Substitutions in a minibinder against an Actinospica anti-sigma factor antagonist

The site on this target, an anti-sigma factor antagonist from Actinospica, posed a problem of mixed chemistry. Its helices presented leucine, methionine and valine among arginines and acidic residues, so a binder had to cover nonpolar surface while accommodating charges of both signs.

Target sequence: MERTREACDEGRHSVTDQITPRLSVTAYEEASVPATVVVAKGDVDLASADHLRTLLLPAIEQGTTVLDLTGVEFCDSSGLRVLMEVDRKARADGASFRLAGPTAPVERLLGLTKAHEVLSVYPDVETALHA

Starting 90-residue minibinder: HHHRSSRRLKKLKKKLKKALKRKLEEEGIDISDDDLDEAVDEFFDLVIYVFRYRNGPPADEDDLVKRIEEFLDSMDADEIIELVEIFRRR

Co-folded model of the target and the binder:
Amino acid sequence: MERTREACDEGRHSVTDQITPRLSVTAYEEASVPATVVVAKGDVDLASADHLRTLLLPAIEQGTTVLDLTGVEFCDSSGLRVLMEVDRKARADGASFRLAGPTAPVERLLGLTKAHEVLSVYPDVETALHA
Amino acid sequence: HHHRSSRRLKKLKKKLKKALKRKLEEEGIDISDDDLDEAVDEFFDLVIYVFRYRNGPPADEDDLVKRIEEFLDSMDADEIIELVEIFRRR
Repeated sequence: MERTREACDEGRHSVTDQITPRLSVTAYEEASVPATVVVAKGDVDLASADHLRTLLLPAIEQGTTVLDLTGVEFCDSSGLRVLMEVDRKARADGASFRLAGPTAPVERLLGLTKAHEVLSVYPDVETALHA
Repeated sequence: HHHRSSRRLKKLKKKLKKALKRKLEEEGIDISDDDLDEAVDEFFDLVIYVFRYRNGPPADEDDLVKRIEEFLDSMDADEIIELVEIFRRR
């Protein structure tokens, strides 16, 4: 591992110089159990939180929903608000909403706000699917 | 009729704002009053939800207020600073 190449030269790919998607959200039906997996990759913030909401709410209406957070390196209060909104909807509907694989920054946010004591959080998607 | 619990929650929100403002001043962090109000509003809504469901429903609104006060009292300066920064970066 060459620290000088990977740390400095490729820095940020000039993404800030262009309009690019900050968050990719896709969903699929799990074959092994009756669940929808929603995969988020990127940052969840004021600009992207509505996109995440758009995929999560319909998934909750279908039943058990697992949000794969392994690709999310940043989540702010806008993202947390969406998670709490979806959790509230799931509880109201008798559905299960499960978070899987939060990264260290996301874990920090959940811990600092104590949201991890209300939201159902698992170390990975496989564990969340069979919870 | 339901004004009692609403008044207590408003009072708690003002208490939260005062505590956060005091902590920010102690740490030398500059924030406008409008930004503080917005952060407090967003933070308060999330805290209310968390502590309403954390260990089952509170027995009453006084119990909910107590849970929130204990949470605020348990935070150290670094945690408060980090929390305010999270809600300020919107």

All structures and outcomes were computed rather than measured, with each effect derived by comparing predicted interfaces. Initially, binder helix 2 lay along target Ser77, Leu80, Met84 and Val118, helix 3 reached target Lys114, and helix 4 met target Arg108, Leu109 and Leu112. In each round a script made substitutions in the parent sequence, meaning the best design up to that point. Substituted residues always belonged to the binder.

Round 1. The variant had leucine in place of Glu82 and tyrosine in place of Arg90. Glu82 had formed a salt bridge with target Arg108 and lain against target Leu112, while Arg90 had only grazed target Leu46, Ser77 and Ser78. Swapped into the parent sequence, the pair impaired predicted binding and was discarded. The variant could not be placed reliably on the target, so its contacts were unknown. Removing the charge that paired with target Arg108 may have contributed.

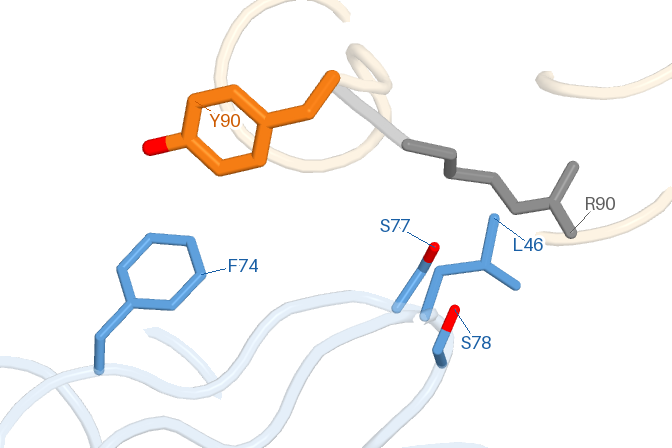
Tyrosine in place of binder Arg90 near target Leu46, Phe74, Ser77 and Ser78, with the variant overlaid on the earlier pose (old side chain gray, new orange, target residues blue). In every panel, a dashed line is a polar contact in that particular model; the text goes by what most predictions agree on, which may be fewer bonds.

Round 2. Tyrosine was introduced in place of Phe43, which had no consistent target contact, and aspartate in place of Glu82, which had touched target Arg108 and Leu112. According to the structural model, the pair increased binding, and both were carried forward. Binder Tyr43 rested on target Leu112 and hydrogen-bonded to its backbone, while the shorter Asp82 kept the salt bridge to target Arg108. Binder Tyr53 also gained hydrogen bonds to target Asp87 and Arg91. The added hydroxyl plausibly anchored helix 2, although its effect was not isolated.

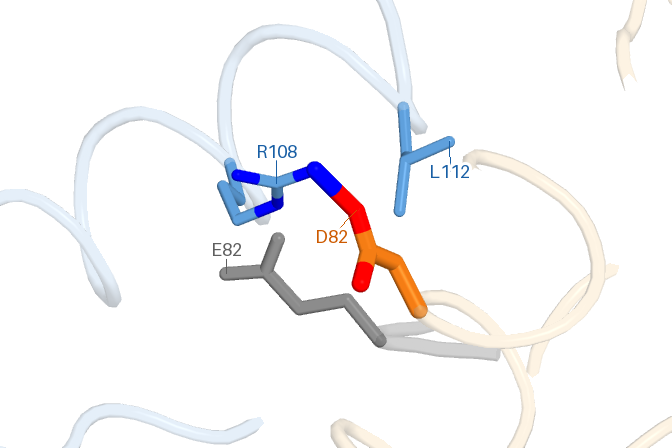
Aspartate in place of binder Glu82 near target Arg108 and Leu112, with the old binder overlaid on the new pose.

Round 3. This round put aspartate in place of Tyr53 and threonine in place of Phe71. Tyr53 had contacted target Met84, Asp87, Arg88, Arg91 and Val118, and Phe71 target Leu112 and Lys114. Following these substitutions, the binder was predicted to bind much more tightly and became the parent sequence. Binder Asp53 formed salt bridges with target Arg88 and Arg91, and binder Thr71 stayed against target Lys114. A carboxylate between neighbouring arginines offered a likely explanation, though the smaller residue at position 71 may have shared the credit.

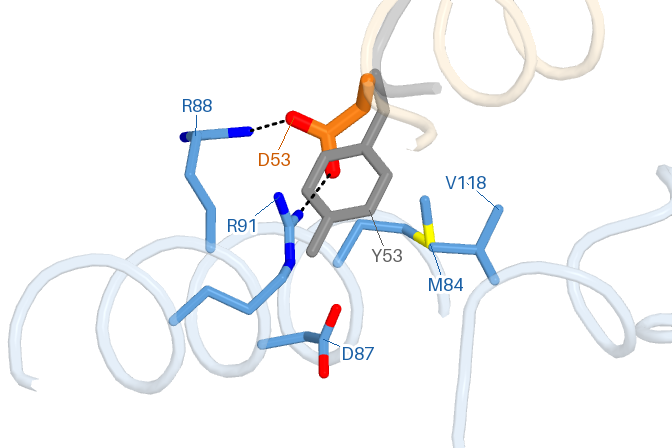
Aspartate in place of binder Tyr53, with target Met84, Asp87, Arg88, Arg91 and Val118.

Round 4. Tyrosine was tested in place of Asp53, the partner of target Arg88 and Arg91, with valine in place of Ile86, which had touched target Arg108 and Leu109. Computed affinity turned out lower, and the parent sequence was retained. Tyr53 hydrogen-bonded to target Asp87 and Arg91 but could form no salt bridge, and Val86 reached only target Leu109. Binder Val47 also lost contact with target Thr113. Either the missing charge or the sparser packing could have been responsible.

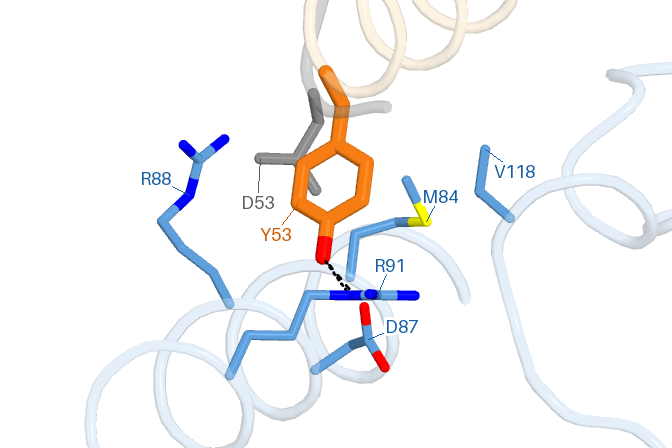
Tyrosine in place of binder Asp53, with target Met84, Asp87, Arg88, Arg91 and Val118.

Round 5. The variant combined alanine in place of Lys21, a helix 1 residue without a regular target partner, and tyrosine in place of the arginine-paired Asp53. Introduced into the parent sequence, these substitutions weakened modelled binding and were dropped. Ala21 stayed out of the interface, while Tyr53 again exchanged salt bridges for hydrogen bonds and packing. Together with round 4, this suggested that aspartate suited the target's arginines better in this background.

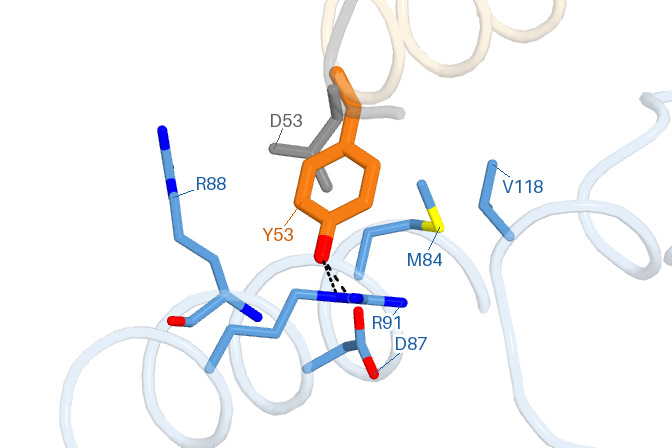
Tyrosine in place of binder Asp53, beside target Met84, Asp87, Arg88, Arg91 and Val118.

Round 6. The substitutions were valine in place of Leu20, leucine in place of Val47, tyrosine in place of Asp53 and valine in place of Ile86. Leu20 had made no lasting target contact, Val47 had touched target Thr113, and the others sat as before round 4. According to the structural model, the set increased binding, and it was carried forward whole. Leu47 lay against target Thr113, Tyr53 hydrogen-bonded to target Asp87 and the Arg88 backbone, and Val86 met target Leu109 and Leu112. Only positions 20 and 47 distinguished this variant from that of round 4. The longer Leu47 probably improved the fit, although Val20, still outside the interface, might have acted through the binder's fold.

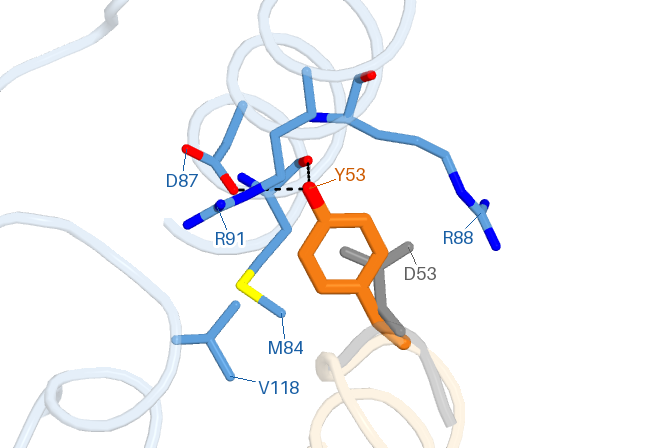
Tyrosine in place of binder Asp53, among target Met84, Asp87, Arg88, Arg91 and Val118.

Round 7. Valine was put in place of Thr71, which had rested on target Lys114, and lysine in place of Met75, a loop residue that had brushed target Leu112. Following these substitutions, the binder was expected to bind less tightly and was set aside. Both positions kept their contacts, but binder Glu79 parted from target Leu112. Losing a hydroxyl or adding positive charge near target Lys114 may have been unfavorable.

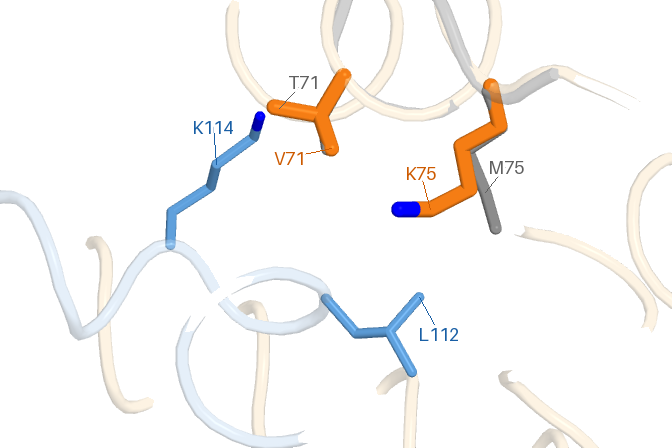
Valine in place of binder Thr71 and lysine in place of Met75, with target Leu112 and Lys114.

Round 8. The variant had valine in place of Asp82 and leucine in place of Arg90. Asp82 had touched target Arg108, and Arg90 had by then acquired a salt bridge with target Asp43 and contact with target Phe74. Predicted affinity turned out far lower, and neither substitution was kept. Val82 lay against target Arg108 and Leu112, but Leu90 had no stable partner, and binder Arg89 came close to the like charge of target Arg22. The lost salt bridge and this repulsion were plausible causes.

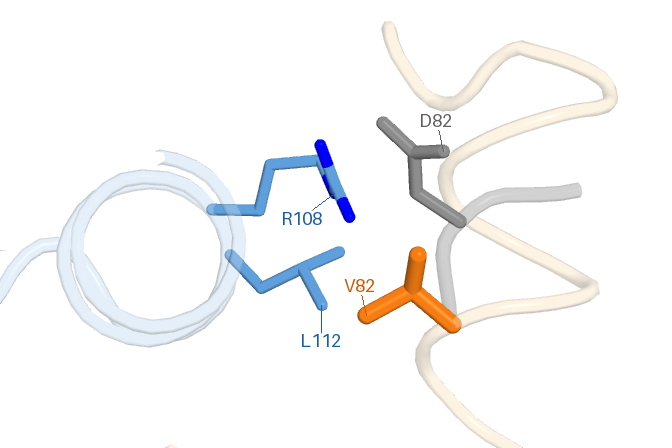
Valine in place of binder Asp82, with target Arg108 and Leu112.

Round 9. This round put tryptophan in place of Leu47, glutamine in place of Val50, aspartate in place of Tyr53 and asparagine in place of Arg54. The first three had together covered a patch including target Met84, Thr113, Ala115 and Val118, and Arg54 had paired with target Glu117. Swapped into the parent sequence, the set severely impaired predicted binding and was rejected. No dependable bound arrangement emerged. Bulk at position 47 or polarity at position 50 might have disrupted packing, outweighing any benefit from aspartate.

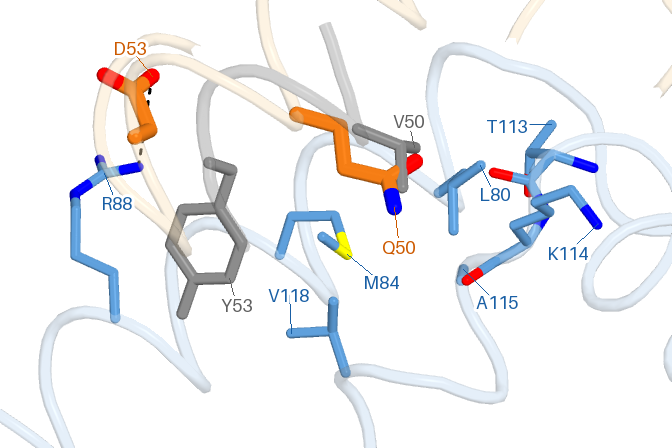
Glutamine in place of binder Val50 and aspartate in place of Tyr53, with target residues including Met84, Arg88, Thr113 and Ala115.

Round 10. Alanine was introduced in place of Leu46, which had contacted target Ser77, Leu80, Arg81 and Thr113, and asparagine in place of Asp82, beside target Arg108. According to the structural model, binding was essentially unaffected, and the parent sequence stood. Ala46 only skimmed the target, while binder Asn82 and now Val86 touched target Arg108. Neither the leucine's bulk nor the aspartate's charge appeared essential, although opposing effects could have cancelled.

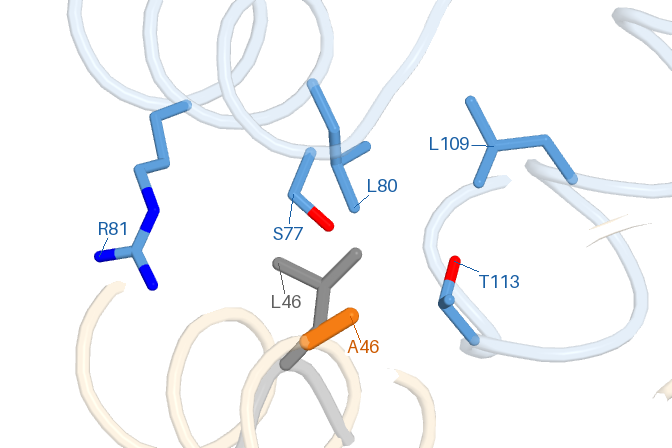
Alanine in place of binder Leu46, with target Ser77, Leu80, Arg81, Leu109 and Thr113.

Round 11. The variant had phenylalanine in place of Tyr43, the hydrogen-bond partner of the target Leu112 backbone, and lysine in place of Arg54, which had engaged target Glu117 and Val118. Following these substitutions, the binder was predicted to bind less tightly and was not retained. Lys54 preserved the arginine's contacts, including the salt bridge, whereas Phe43 lost both the hydrogen bond and contact with target Thr113. The missing hydroxyl was therefore the likelier cause, consistent with round 2.

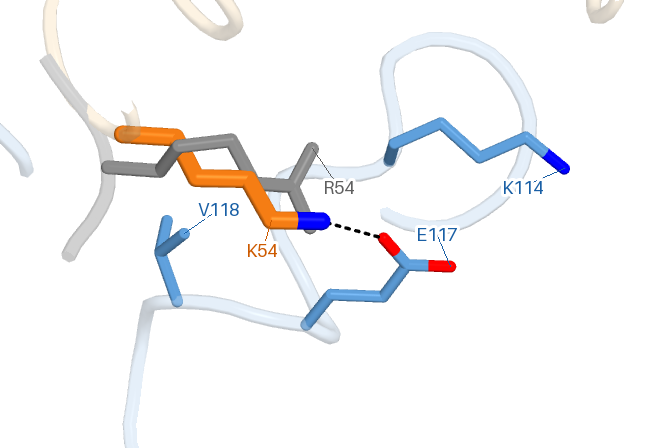
Lysine in place of binder Arg54, with target Lys114, Glu117 and Val118.

Round 12. Arginine was tested in place of Glu42, which had hydrogen-bonded to target Ser77, with phenylalanine in place of Glu79, which had lain against target Leu112. Modelled affinity turned out lower, leaving the parent sequence unchanged. Phe79 still touched target Leu112, but Arg42 made no persistent contact. The cost may have come from the lost hydrogen bond or from placing positive charge near target Arg81.

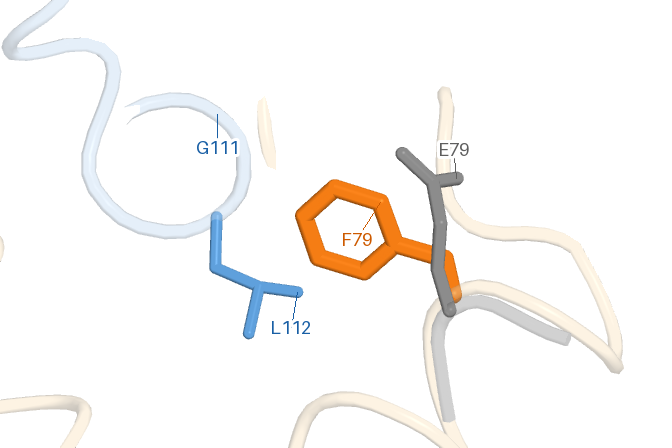
Phenylalanine in place of binder Glu79, with target Gly111 and Leu112.

Round 13. This round put asparagine in place of Asp45, which had scarcely reached target Arg81, and phenylalanine in place of Tyr49, which had rested on target Arg81 and Met84. Introduced into the parent sequence, the pair did not appreciably alter predicted binding and was not adopted. Contacts were unchanged, suggesting that the ring at position 49 sufficed without its hydroxyl and that the charge at position 45 added little.

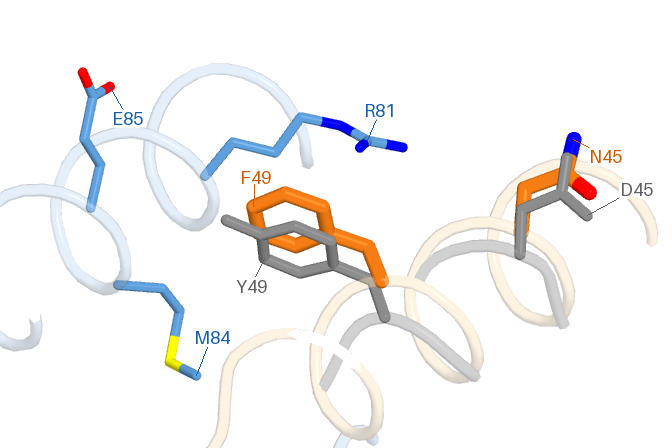
Phenylalanine in place of binder Tyr49 and asparagine in place of Asp45, with target Arg81, Met84 and Glu85.

Round 14. Isoleucine was put in place of Val50, which had sat among target Met84, Thr113 and Ala115, and serine in place of Met75, at the fringe of target Leu112. According to the structural model, the pair greatly decreased binding, and it was discarded. Ile50 kept the same partners and Ser75 had none, so the contacts did not explain a loss this large. Crowding at position 50 or poorer support within the binder remained possibilities.

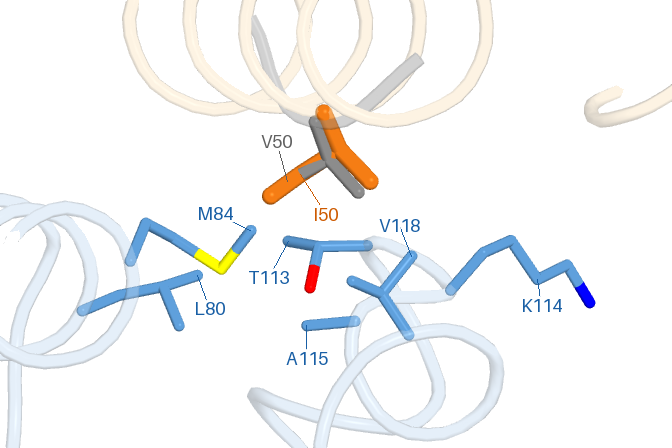
Isoleucine in place of binder Val50, with target residues including Met84, Thr113 and Ala115.

Round 15. The variant had leucine in place of Tyr43, which had engaged target Leu112 and Thr113, and asparagine in place of Phe51, which had grazed target Lys114. Following these substitutions, the binder was expected to bind far less tightly and was dropped. Neither new residue held a target contact, and the binder shifted. Its Leu47, Val50 and Val86 left target Thr113, Met84 and Leu112, respectively, and new contacts with target Arg81 and Lys114 apparently failed to compensate. This fitted an anchoring role for Tyr43, without excluding one for Phe51.

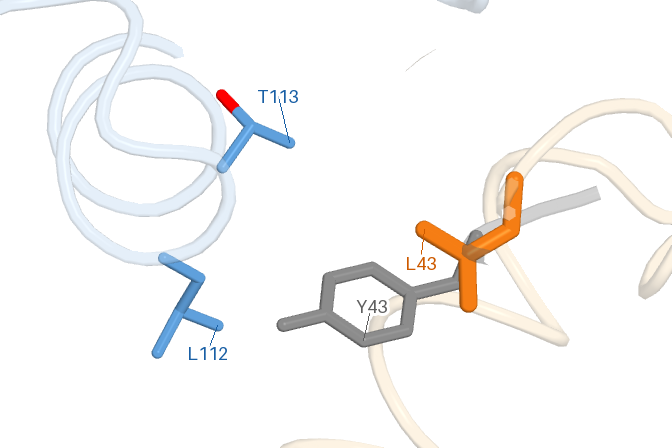
Leucine in place of binder Tyr43, with target Leu112 and Thr113.

Round 16. The substitutions were threonine in place of Glu42, alanine in place of both Leu46 and Leu47, and asparagine in place of Arg90. Glu42 had hydrogen-bonded to target Ser77, both leucines had touched target Thr113, and Arg90 had paired with target Asp43. Computed affinity turned out much lower, and none was kept. Thr42 made no hydrogen bond, the alanines covered little surface, and Asn90 left the interface. Binder Tyr43 also lost its bond to the target backbone, so the damage was probably cumulative.

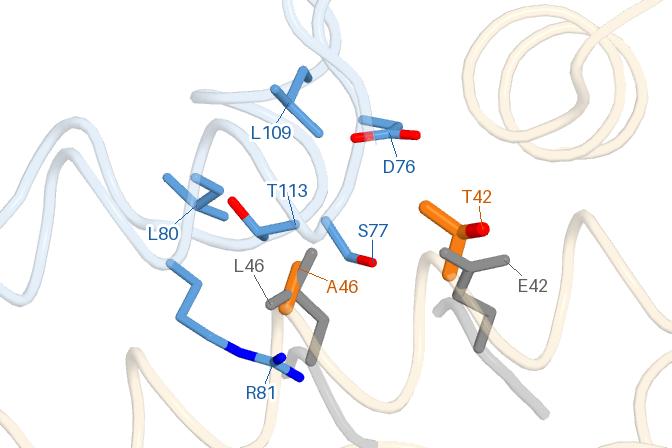
Alanine in place of binder Leu46 and threonine in place of Glu42, with target residues including Ser77, Leu80, Arg81 and Thr113.

Round 17. This round put histidine in place of Arg54, leucine in place of Glu79, and glutamate in place of both Leu83 and Arg90. Arg54 and Arg90 had paired with target Glu117 and Asp43, respectively, while Glu79 and, marginally, Leu83 had touched target Leu112. Swapped into the parent sequence, the set strongly impaired predicted binding and was rejected. His54 hydrogen-bonded to target Glu117, Glu90 had no steady partner, and contacts with target Leu112 persisted. The lost salt bridges likely mattered, and a charge at position 83 may have unsettled the binder's own packing.

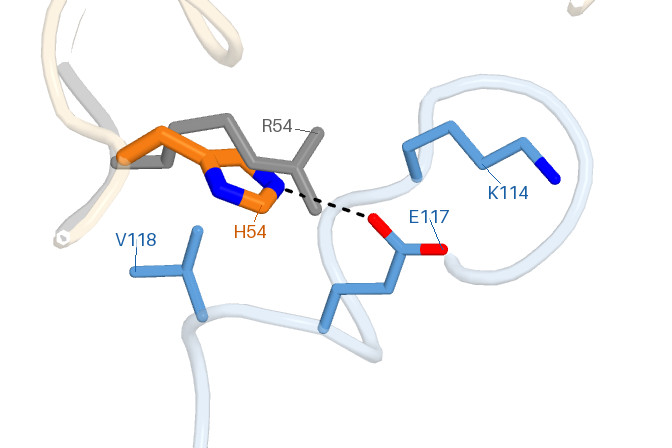
Histidine in place of binder Arg54 near target Lys114, Glu117 and Val118, with the old binder overlaid on the new pose.

The best design overall came from round 6 and differed from the start by carrying Val20, Tyr43, Leu47, Thr71, Asp82 and Val86. Its interface was modelled with confidence, and its predicted binding was far better than that of the starting design.

Final sequence: HHHRSSRRLKKLKKKLKKAVKRKLEEEGIDISDDDLDEAVDEYFDLLIYVFRYRNGPPADEDDLVKRIEETLDSMDADEIIDLVEVFRRR

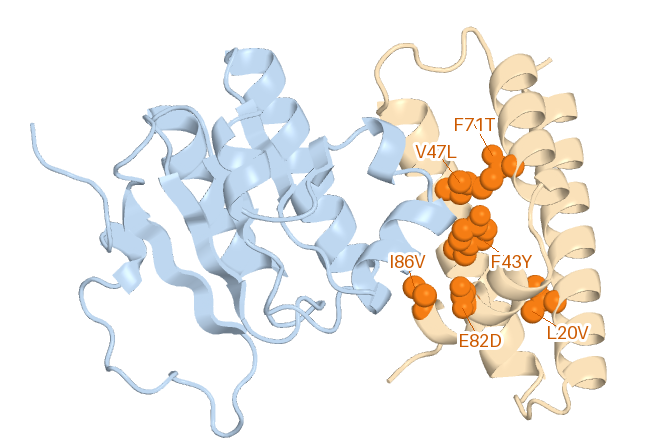
The final complex, with the target pale blue, the binder pale orange and side chains that differ from the start as orange spheres.

The predictions favored a closely fitted helix 2, with tyrosine at binder position 43 to bond to the target Leu112 backbone, leucine at 47 against target Thr113, and valine at 50 beside target Met84 and Ala115. Either tyrosine or phenylalanine served at position 49. Position 53 held tyrosine in the best design, although aspartate, paired with target Arg88 and Arg91, appeared preferable in an earlier background and was never tested alone in the final one. Around this core, the predictions favored glutamate at binder position 42 for target Ser77, a positive side chain at 54 for target Glu117, and arginine at 90 for target Asp43 and Phe74. Binder Val86 and Phe87 covered target Leu109, while alanine at binder position 46 and asparagine at 82 were tolerated together.

Because substitutions always came in groups, these preferences remained inferences. The predictions argued against removing the hydroxyl or ring of binder Tyr43, putting a very large or very small residue at 47, enlarging Val50 or making it polar, replacing Met75, and removing or reversing the charges at positions 42, 54 and 90.